Nanobody substitutions against stage V sporulation protein S

The target is stage V sporulation protein S from Chloroflexota: MDVIRVASQSDAHALAGAIAAAIRAHLQAEVQAVGPMAVNQASKAIIIAQDCLARDNLRIYCIPRFQQIEIDKEARTAIGFEVAFVEISDENRPNPNGSTP

The starting nanobody, numbered sequentially along its chain, is: QVQLQESGGGLVQAGGSLRLSCAASGNISNYLLRGWYRQAPGKEREFVAGILRLGTTMYADSVKGRFTISRDNAKNTVYLQMNSLKPEDTAVYYCAVLRRDLRSINEFDAYWGQGTQVTVSS

Predicted structure:
């Protein structure tokens, strides 16, 4: 299973597409980000992927964890997101429109 | 324990159809997905189609629009209707029941059938 690696300038919409594709093909996804900007983009991508997957009756969740990785022969600490899903029914579906009086 | 009995494979000409069946016995409560994987010679086993506990279906891109998964809960059986078959669909098809391992969300407890050969001739 391929890890989706996120850079600080990664496009969150493209990443969301990759996450959704991994969920559909492998029933899970793993996302890895180093540094606060990459973590921000990863978080946005997961949020956008949820909007896509809700149309397929899937609700995703993730468990973040620290990972030690090596970049250019230096040890670095990454945030890894283990992304999984649960099935939702029409009764459990979140309201897509937040209206205010 | 879960036991899976597959049937319905065989030889068919391109453009033809086959229907695979997988009957389950034993306790399959709390499963995530029931479905089908396939493995062609020299390739890794790949997901084909699945149905989730509440009825949501999932398909690999290579089979969307041609294959349909369904189930009969009274018979505890899932079916894979394979239409417009291509030589590339030739593989051993494995029935699967997947449950998520609660200790690691990226791992599954899987039960597999013995496999049924599907051969699509040109």

All structures and effects on binding are a prediction model's informed guesses, and none has been measured.

1. Q: In the binder's CDR3, Ile105 packs against target Tyr61, Ile63, Glu82 and Ala84, while Asn106 touches target Glu82 and Gln28, making a backbone hydrogen bond to the latter. What does Ile105Leu + Asn106Leu do?
A: Predicted binding is stronger, and this variant becomes the parent sequence. Leu105 keeps the same neighbors. Leu106 retains the backbone bond and lies against target Glu30 and Glu82, perhaps covering the nonpolar stems of their side chains. Neither substitution can be credited alone.

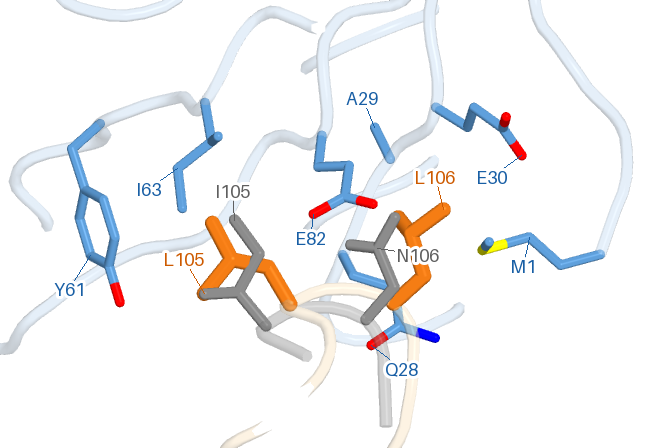
Ile105Leu + Asn106Leu near target Gln28, Glu30, Tyr61, Ile63 and Glu82, with old side chains gray, new ones orange and target residues blue. In every panel, a dashed line is a polar contact in that particular model; the discussion ignores those that don't recur across predictions.

2. Q: Binder Leu54, in CDR2, rests on target Glu87 and forms a backbone hydrogen bond with it. How does Leu54Arg fare?
A: It is a better predicted binder and is carried forward. Arg54 preserves both interactions and reaches target Ser89. Elsewhere, binder Thr56 gains a hydrogen bond to target Asn57, and binder Leu105 meets target Cys62. A long, positive side chain plausibly suits this polar, acidic stretch, although no salt bridge appears.

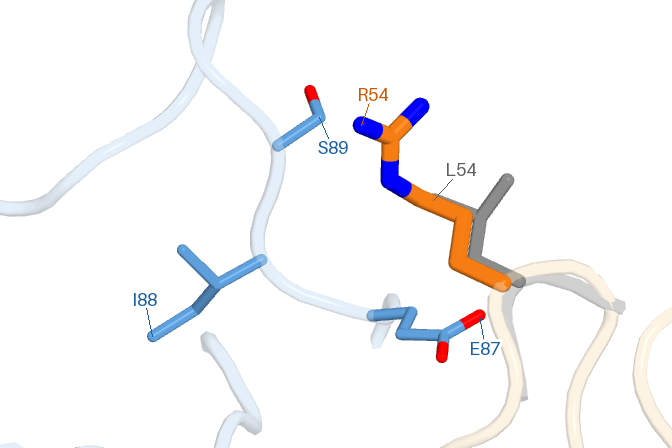
Leu54Arg beside target Glu87, Ile88 and Ser89.

3. Q: Binder Arg53 and Arg54 both make backbone hydrogen bonds to target Glu87, and CDR3's Ser104 grazes target Glu82. What follows from Arg53Leu + Arg54Tyr + Ser104Thr?
A: The variant is expected to be a much weaker binder, so the parent sequence stays. The model cannot place it reliably on the target. Removing positive charge near Glu87 may contribute, but the three effects cannot be separated.

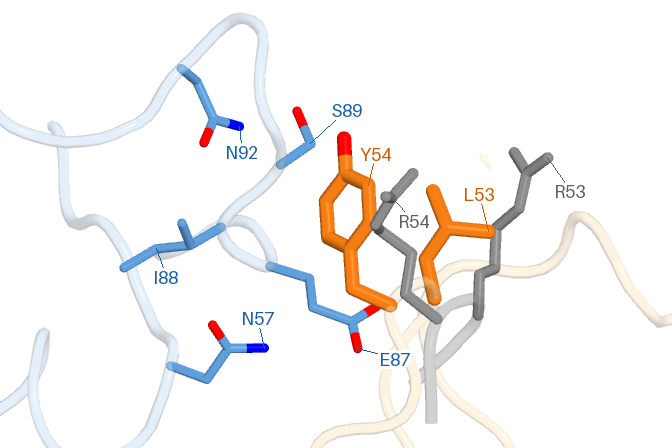
Arg53Leu + Arg54Tyr near target Asn57, Glu87 and Ser89, superimposed on the parent.

4. Q: Binder Leu32, in CDR1, leans on target Phe85, and binder Arg54 lies along target Glu87 and Ser89. What is the effect of Leu32Val + Arg54Glu?
A: Predicted binding is far weaker, and the pair is dropped. No dependable complex emerges. The shorter valine might fall short of Phe85, and the new glutamate might repel Glu87.

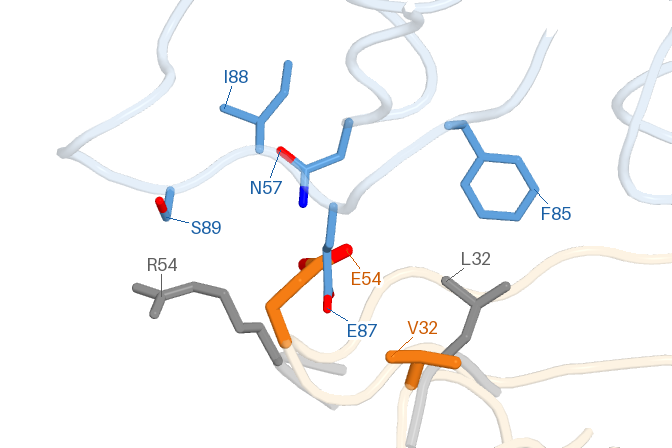
Leu32Val + Arg54Glu near target Phe85, Glu87 and Ser89, superimposed on the parent.

5. Q: Binder Arg100, in CDR3, hydrogen-bonds to the backbone of target Phe85, while binder Arg54 contacts target Glu87 and Ser89. How does Arg54Gly + Arg100Asn compare?
A: This is a much poorer predicted binder and is set aside. Its position on the target is uncertain. Glycine removes the side chain at 54 and may loosen CDR2, but either substitution could be responsible.

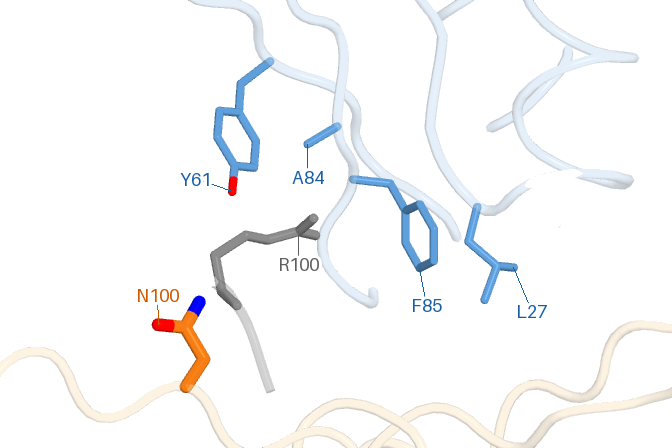
Arg100Asn near target Leu27, Tyr61, Ala84 and Phe85, superimposed on the parent.

6. Q: Binder Leu52, in CDR2, sits against target Phe85 and Glu87, with binder Arg54 also on Glu87 and Arg100 bonded to the Phe85 backbone. What happens with Leu52Arg + Arg54Lys + Arg100Tyr?
A: Predicted binding falls sharply, leaving the parent sequence in place. The model settles on no clear arrangement. Since lysine conserves the charge at 54, the more drastic substitutions around Phe85 are likelier causes.

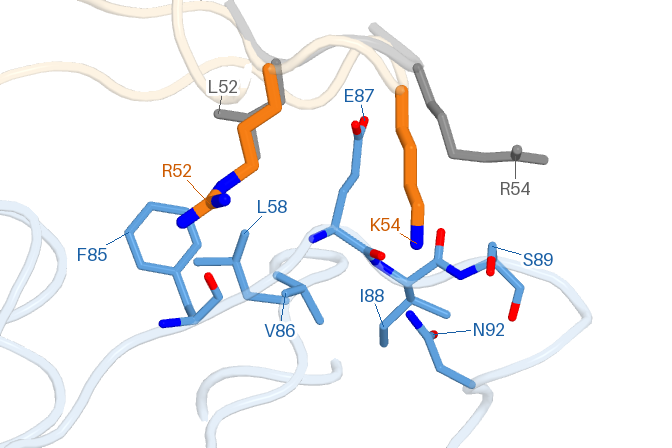
Leu52Arg + Arg54Lys near target Leu58, Phe85 and Glu87, superimposed on the parent.

7. Q: What does Arg100Asn do alone, replacing the binder side chain that hydrogen-bonds to the backbone of target Phe85?
A: It gives a far poorer predicted binder and is not kept. The docking is again unreliable, so this substitution could by itself account for trial 5. A short, polar amide may sit badly among target Leu27, Tyr61, Ala84 and Phe85, and losing the hydrogen bond need not be the cause.

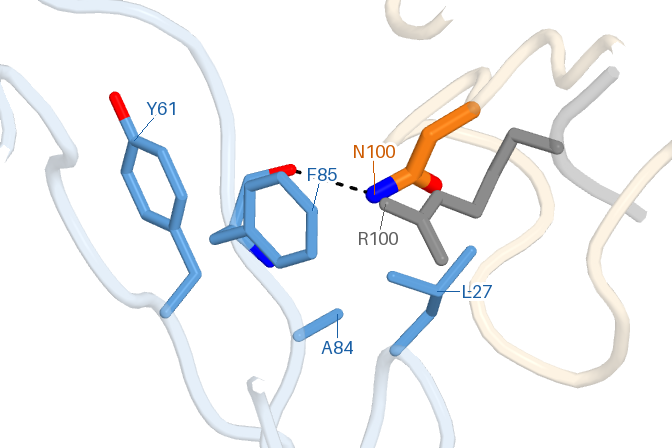
Arg100Asn with target Leu27, Tyr61, Ala84 and Phe85.

8. Q: Binder Leu52 packs against target Phe85 and Glu87. How does Leu52Arg fare on its own?
A: A much weaker binder is expected, and the parent sequence stands. There is no trustworthy placement to inspect. Despite the nearby glutamate, this position probably needs a compact, nonpolar side chain against Phe85. This substitution would also suffice to explain trial 6.

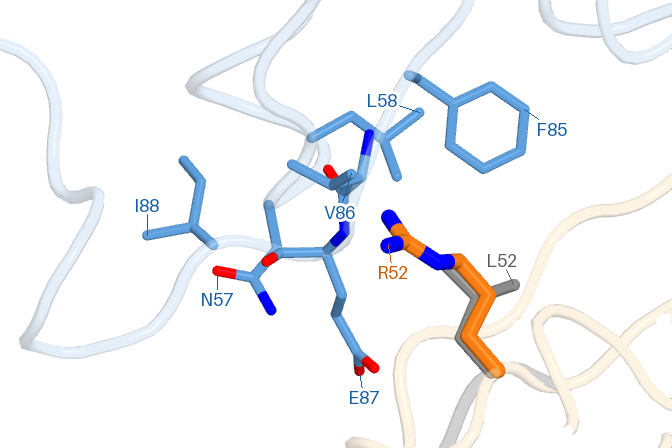
Leu52Arg near target Leu58, Phe85 and Glu87, superimposed on the parent.

9. Q: Binder Leu32 and Leu52 both touch target Phe85, and Leu52 also meets target Glu87. What comes of Leu32Phe + Leu52Lys?
A: Predicted binding is much weaker, so neither is retained. The model finds no convincing fit. Lysine at 52 may impose the same penalty as arginine by putting charge against Phe85, which leaves the effect of Phe32 unknown.

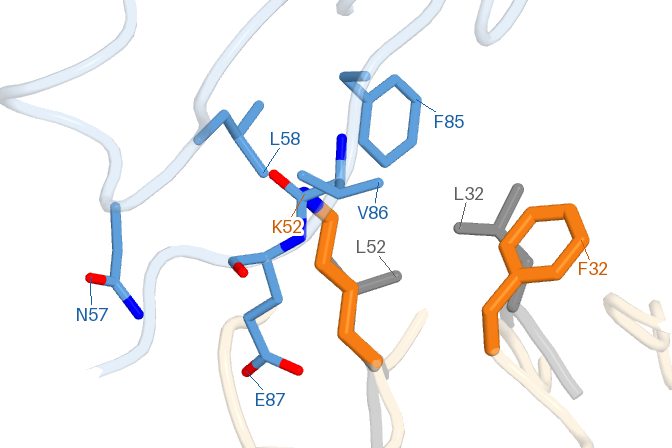
Leu32Phe + Leu52Lys near target Leu58, Phe85 and Glu87, superimposed on the parent.

10. Q: Binder Arg53 engages target Glu87 through a backbone hydrogen bond. What does Arg53Tyr change?
A: Predicted binding is about the same, and the parent sequence keeps Arg53. Tyr53 makes the same bond. A main-chain interaction can survive a side-chain swap, so positive charge appears dispensable at this position.

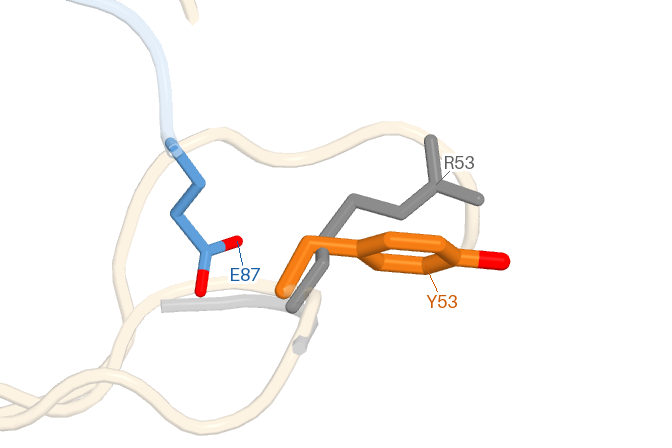
Arg53Tyr beside target Glu87.

11. Q: Binder Arg54 contacts target Glu87 and Ser89, binder Ser104 brushes target Glu82, and binder Leu106 lies on target Gln28, Glu30 and Glu82. What results from Arg54Val + Ser104Ala + Leu106Phe?
A: The variant is a far poorer predicted binder and is discarded. The nanobody shifts, bringing Phe106 against target Tyr61 to Ile63 and Glu82 to Ala84. Ala104 has no lasting contact, and Val54 touches Glu87 without the backbone bond. Binder Arg53 gains a salt bridge to Glu87, but binder Leu52 loses its packing and Gly55 its backbone bond. The larger ring may favor a placement that compromises CDR2, though its role is not isolated.

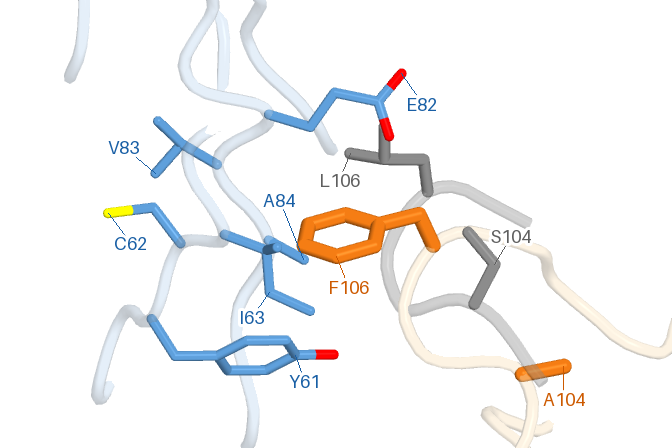
Ser104Ala + Leu106Phe near target Tyr61, Ile63, Glu82 and Ala84, with parent and variant superimposed.

12. Q: In the binder's CDR3, Phe108 covers target Leu27 and Gln28, while Ser104 only skims target Glu82. How does Ser104Arg + Phe108Thr perform?
A: It is expected to be a much weaker binder and is not adopted. Neither new residue holds a steady contact. Binder Phe47 and Arg54 pick up interactions with target Ala25 and Ile88, respectively, but binder Gly55 and Thr56 lose hydrogen bonds. Threonine is probably too small to replace the ring over Leu27, although Arg104 may share the blame.

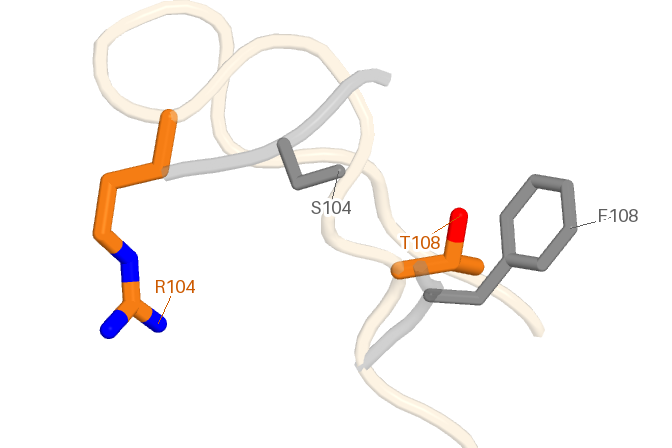
Ser104Arg + Phe108Thr with parent and variant superimposed, and no target residue near enough to draw.

13. Q: Binder Leu52 rests on target Phe85 and Glu87, CDR2's Tyr59 lightly touches target Arg24, and binder Leu106 contacts target Gln28, Glu30 and Glu82. What does Leu52Tyr + Tyr59Ser + Leu106Phe bring?
A: Predicted binding is far weaker, and the parent sequence is unchanged. The model yields no secure binding geometry. Aromatic rings may crowd spaces that leucine fills well, but the three substitutions cannot be disentangled.

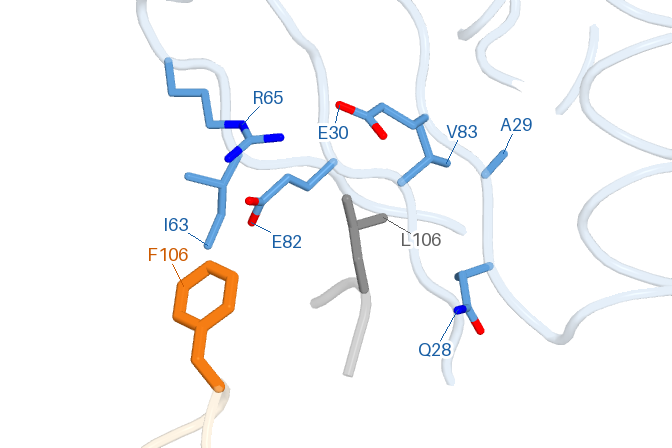
Leu106Phe near target Gln28, Glu30, Ile63 and Glu82, superimposed on the parent.

14. Q: Binder Ser29 in CDR1 and Asp101 in CDR3 have no persistent target contacts, whereas binder Arg100 bonds to the backbone of target Phe85. What is the outcome of Ser29Asp + Arg100Val + Asp101Ser?
A: This is a better predicted binder and becomes the parent sequence. Asp29 and Ser101 still make no steady contact, Val100 just reaches target Tyr61 and Ala84, and binder Ser104 gains a hydrogen bond to target Glu82. The Arg100 bond is therefore dispensable in this combination. Valine may suit the nonpolar surroundings better than asparagine, or the substitutions may jointly settle CDR3, but none is isolated.

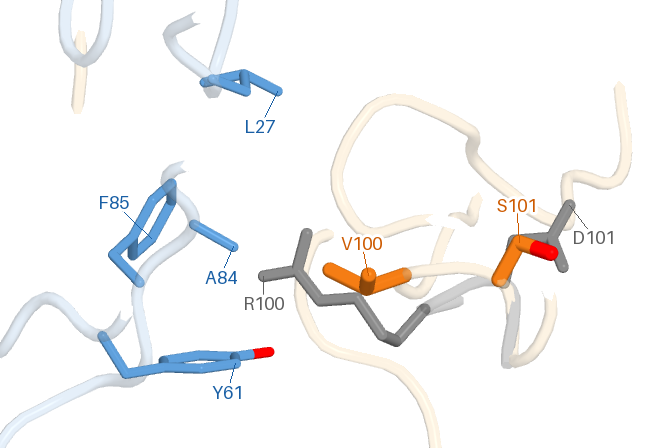
Arg100Val + Asp101Ser near target Leu27, Tyr61, Ala84 and Phe85.

15. Q: Binder Leu105 nestles among target Tyr61, Cys62, Ile63, Glu82 and Ala84, with a backbone hydrogen bond to Glu82. What does Leu105Trp do?
A: A far weaker binder is expected, so leucine stays. Trp105 contacts only Tyr61, through packing and a backbone bond. Binder Leu32 and Met58 gain contacts, but binder Gly55 and Thr56 lose their backbone bonds to target Glu87. The indole seems too bulky for this site, disturbing the fit as far away as CDR2.

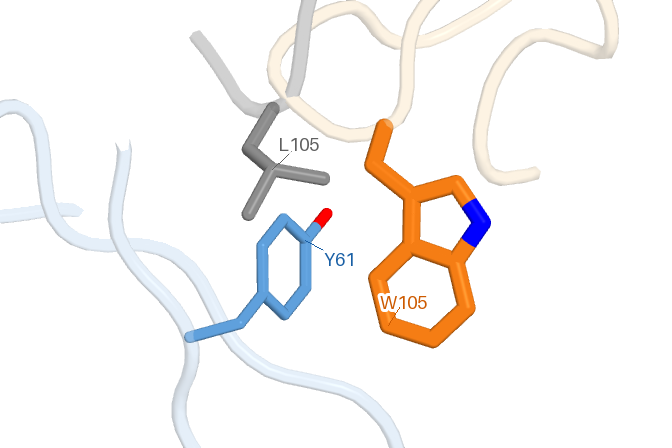
Leu105Trp beside target Tyr61, with parent and variant superimposed.

16. Q: Binder Leu33, in CDR1, packs against target Leu27. How does Leu33Met compare?
A: Predicted binding is weaker, and Leu33 is retained. Met33 still touches Leu27, so the contacts do not explain the loss. The more flexible methionine may simply fit less snugly.

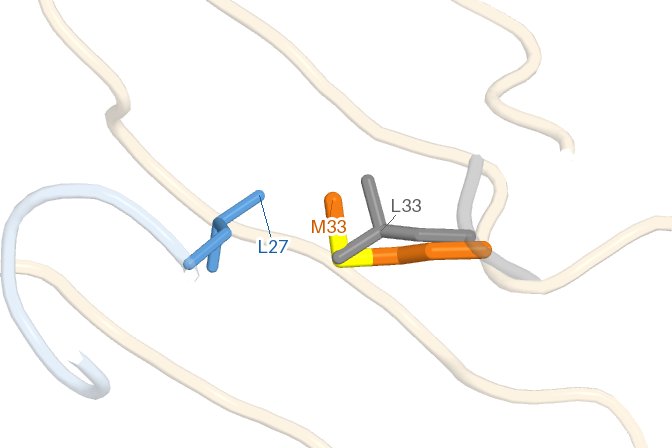
Leu33Met beside target Leu27.

17. Q: Binder Leu32 and Leu33 lie against target Phe85 and Leu27, respectively. What happens with Leu32Ile + Leu33Lys?
A: The result is a much poorer predicted binder, which is not carried forward. Its placement is unresolved. A charge against Leu27 is a plausible cause, though isoleucine's different branching could also matter.

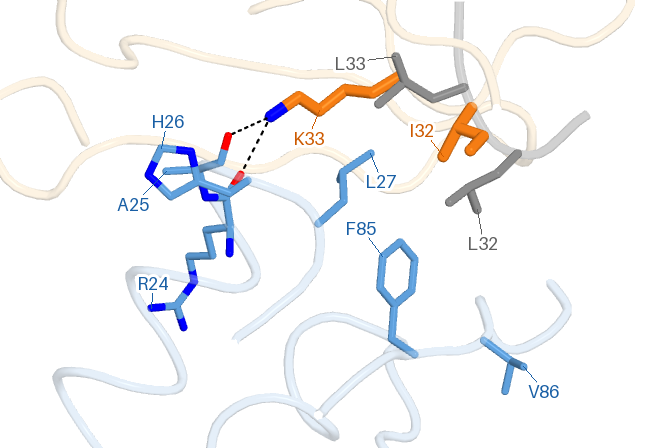
Leu32Ile + Leu33Lys near target Leu27, Phe85 and Val86.

The best design comes from trial 14 and carries Ser29Asp + Leu54Arg + Arg100Val + Asp101Ser + Ile105Leu + Asn106Leu. It is a far better predicted binder than the starting nanobody, with a confidently modelled interface. Its sequence is: QVQLQESGGGLVQAGGSLRLSCAASGNIDNYLLRGWYRQAPGKEREFVAGILRRGTTMYADSVKGRFTISRDNAKNTVYLQMNSLKPEDTAVYYCAVLRVSLRSLLEFDAYWGQGTQVTVSS

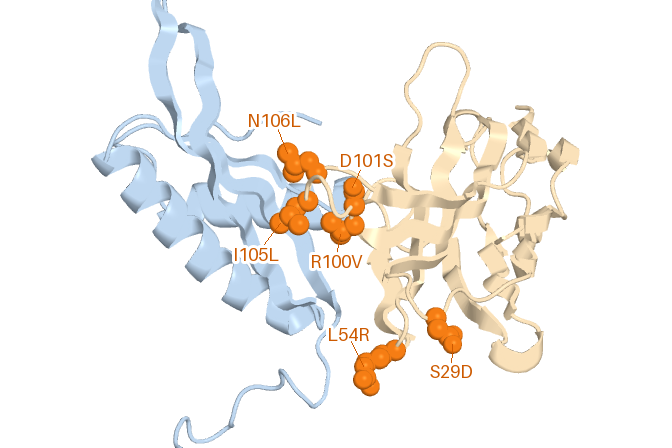
The final complex, with the target pale blue, the binder pale orange and side chains that differ from the start as orange spheres.

The predictions favor nonpolar cover for target Leu27 and Phe85. Binder Leu33, Phe47, Met58, Leu98 and Phe108 surround the former, while Leu32, Leu52 and Met58 meet the latter. At target Glu87, they favor backbone hydrogen bonds from binder positions 53 to 56, with a long, positive arginine at 54 and Thr56 also bonding to target Asn57. Position 53 accepts arginine or tyrosine.

In CDR3, the favored arrangement has medium-sized aliphatic side chains: Leu105 against target Tyr61, Ile63 and Ala84, and Leu106 against target Gln28, Glu30 and Glu82. A small, polar Ser104 bonds to Glu82, and valine is accommodated at 100 alongside Asp29 and Ser101.

On the binder, the predictions argue against arginine at 52, asparagine at 100, tryptophan at 105 and, less strongly, methionine at 33. With less certainty, because they appear only in combinations, they also discourage lysine at 33 or 52, replacing Leu32, phenylalanine at 106 and shrinking Phe108.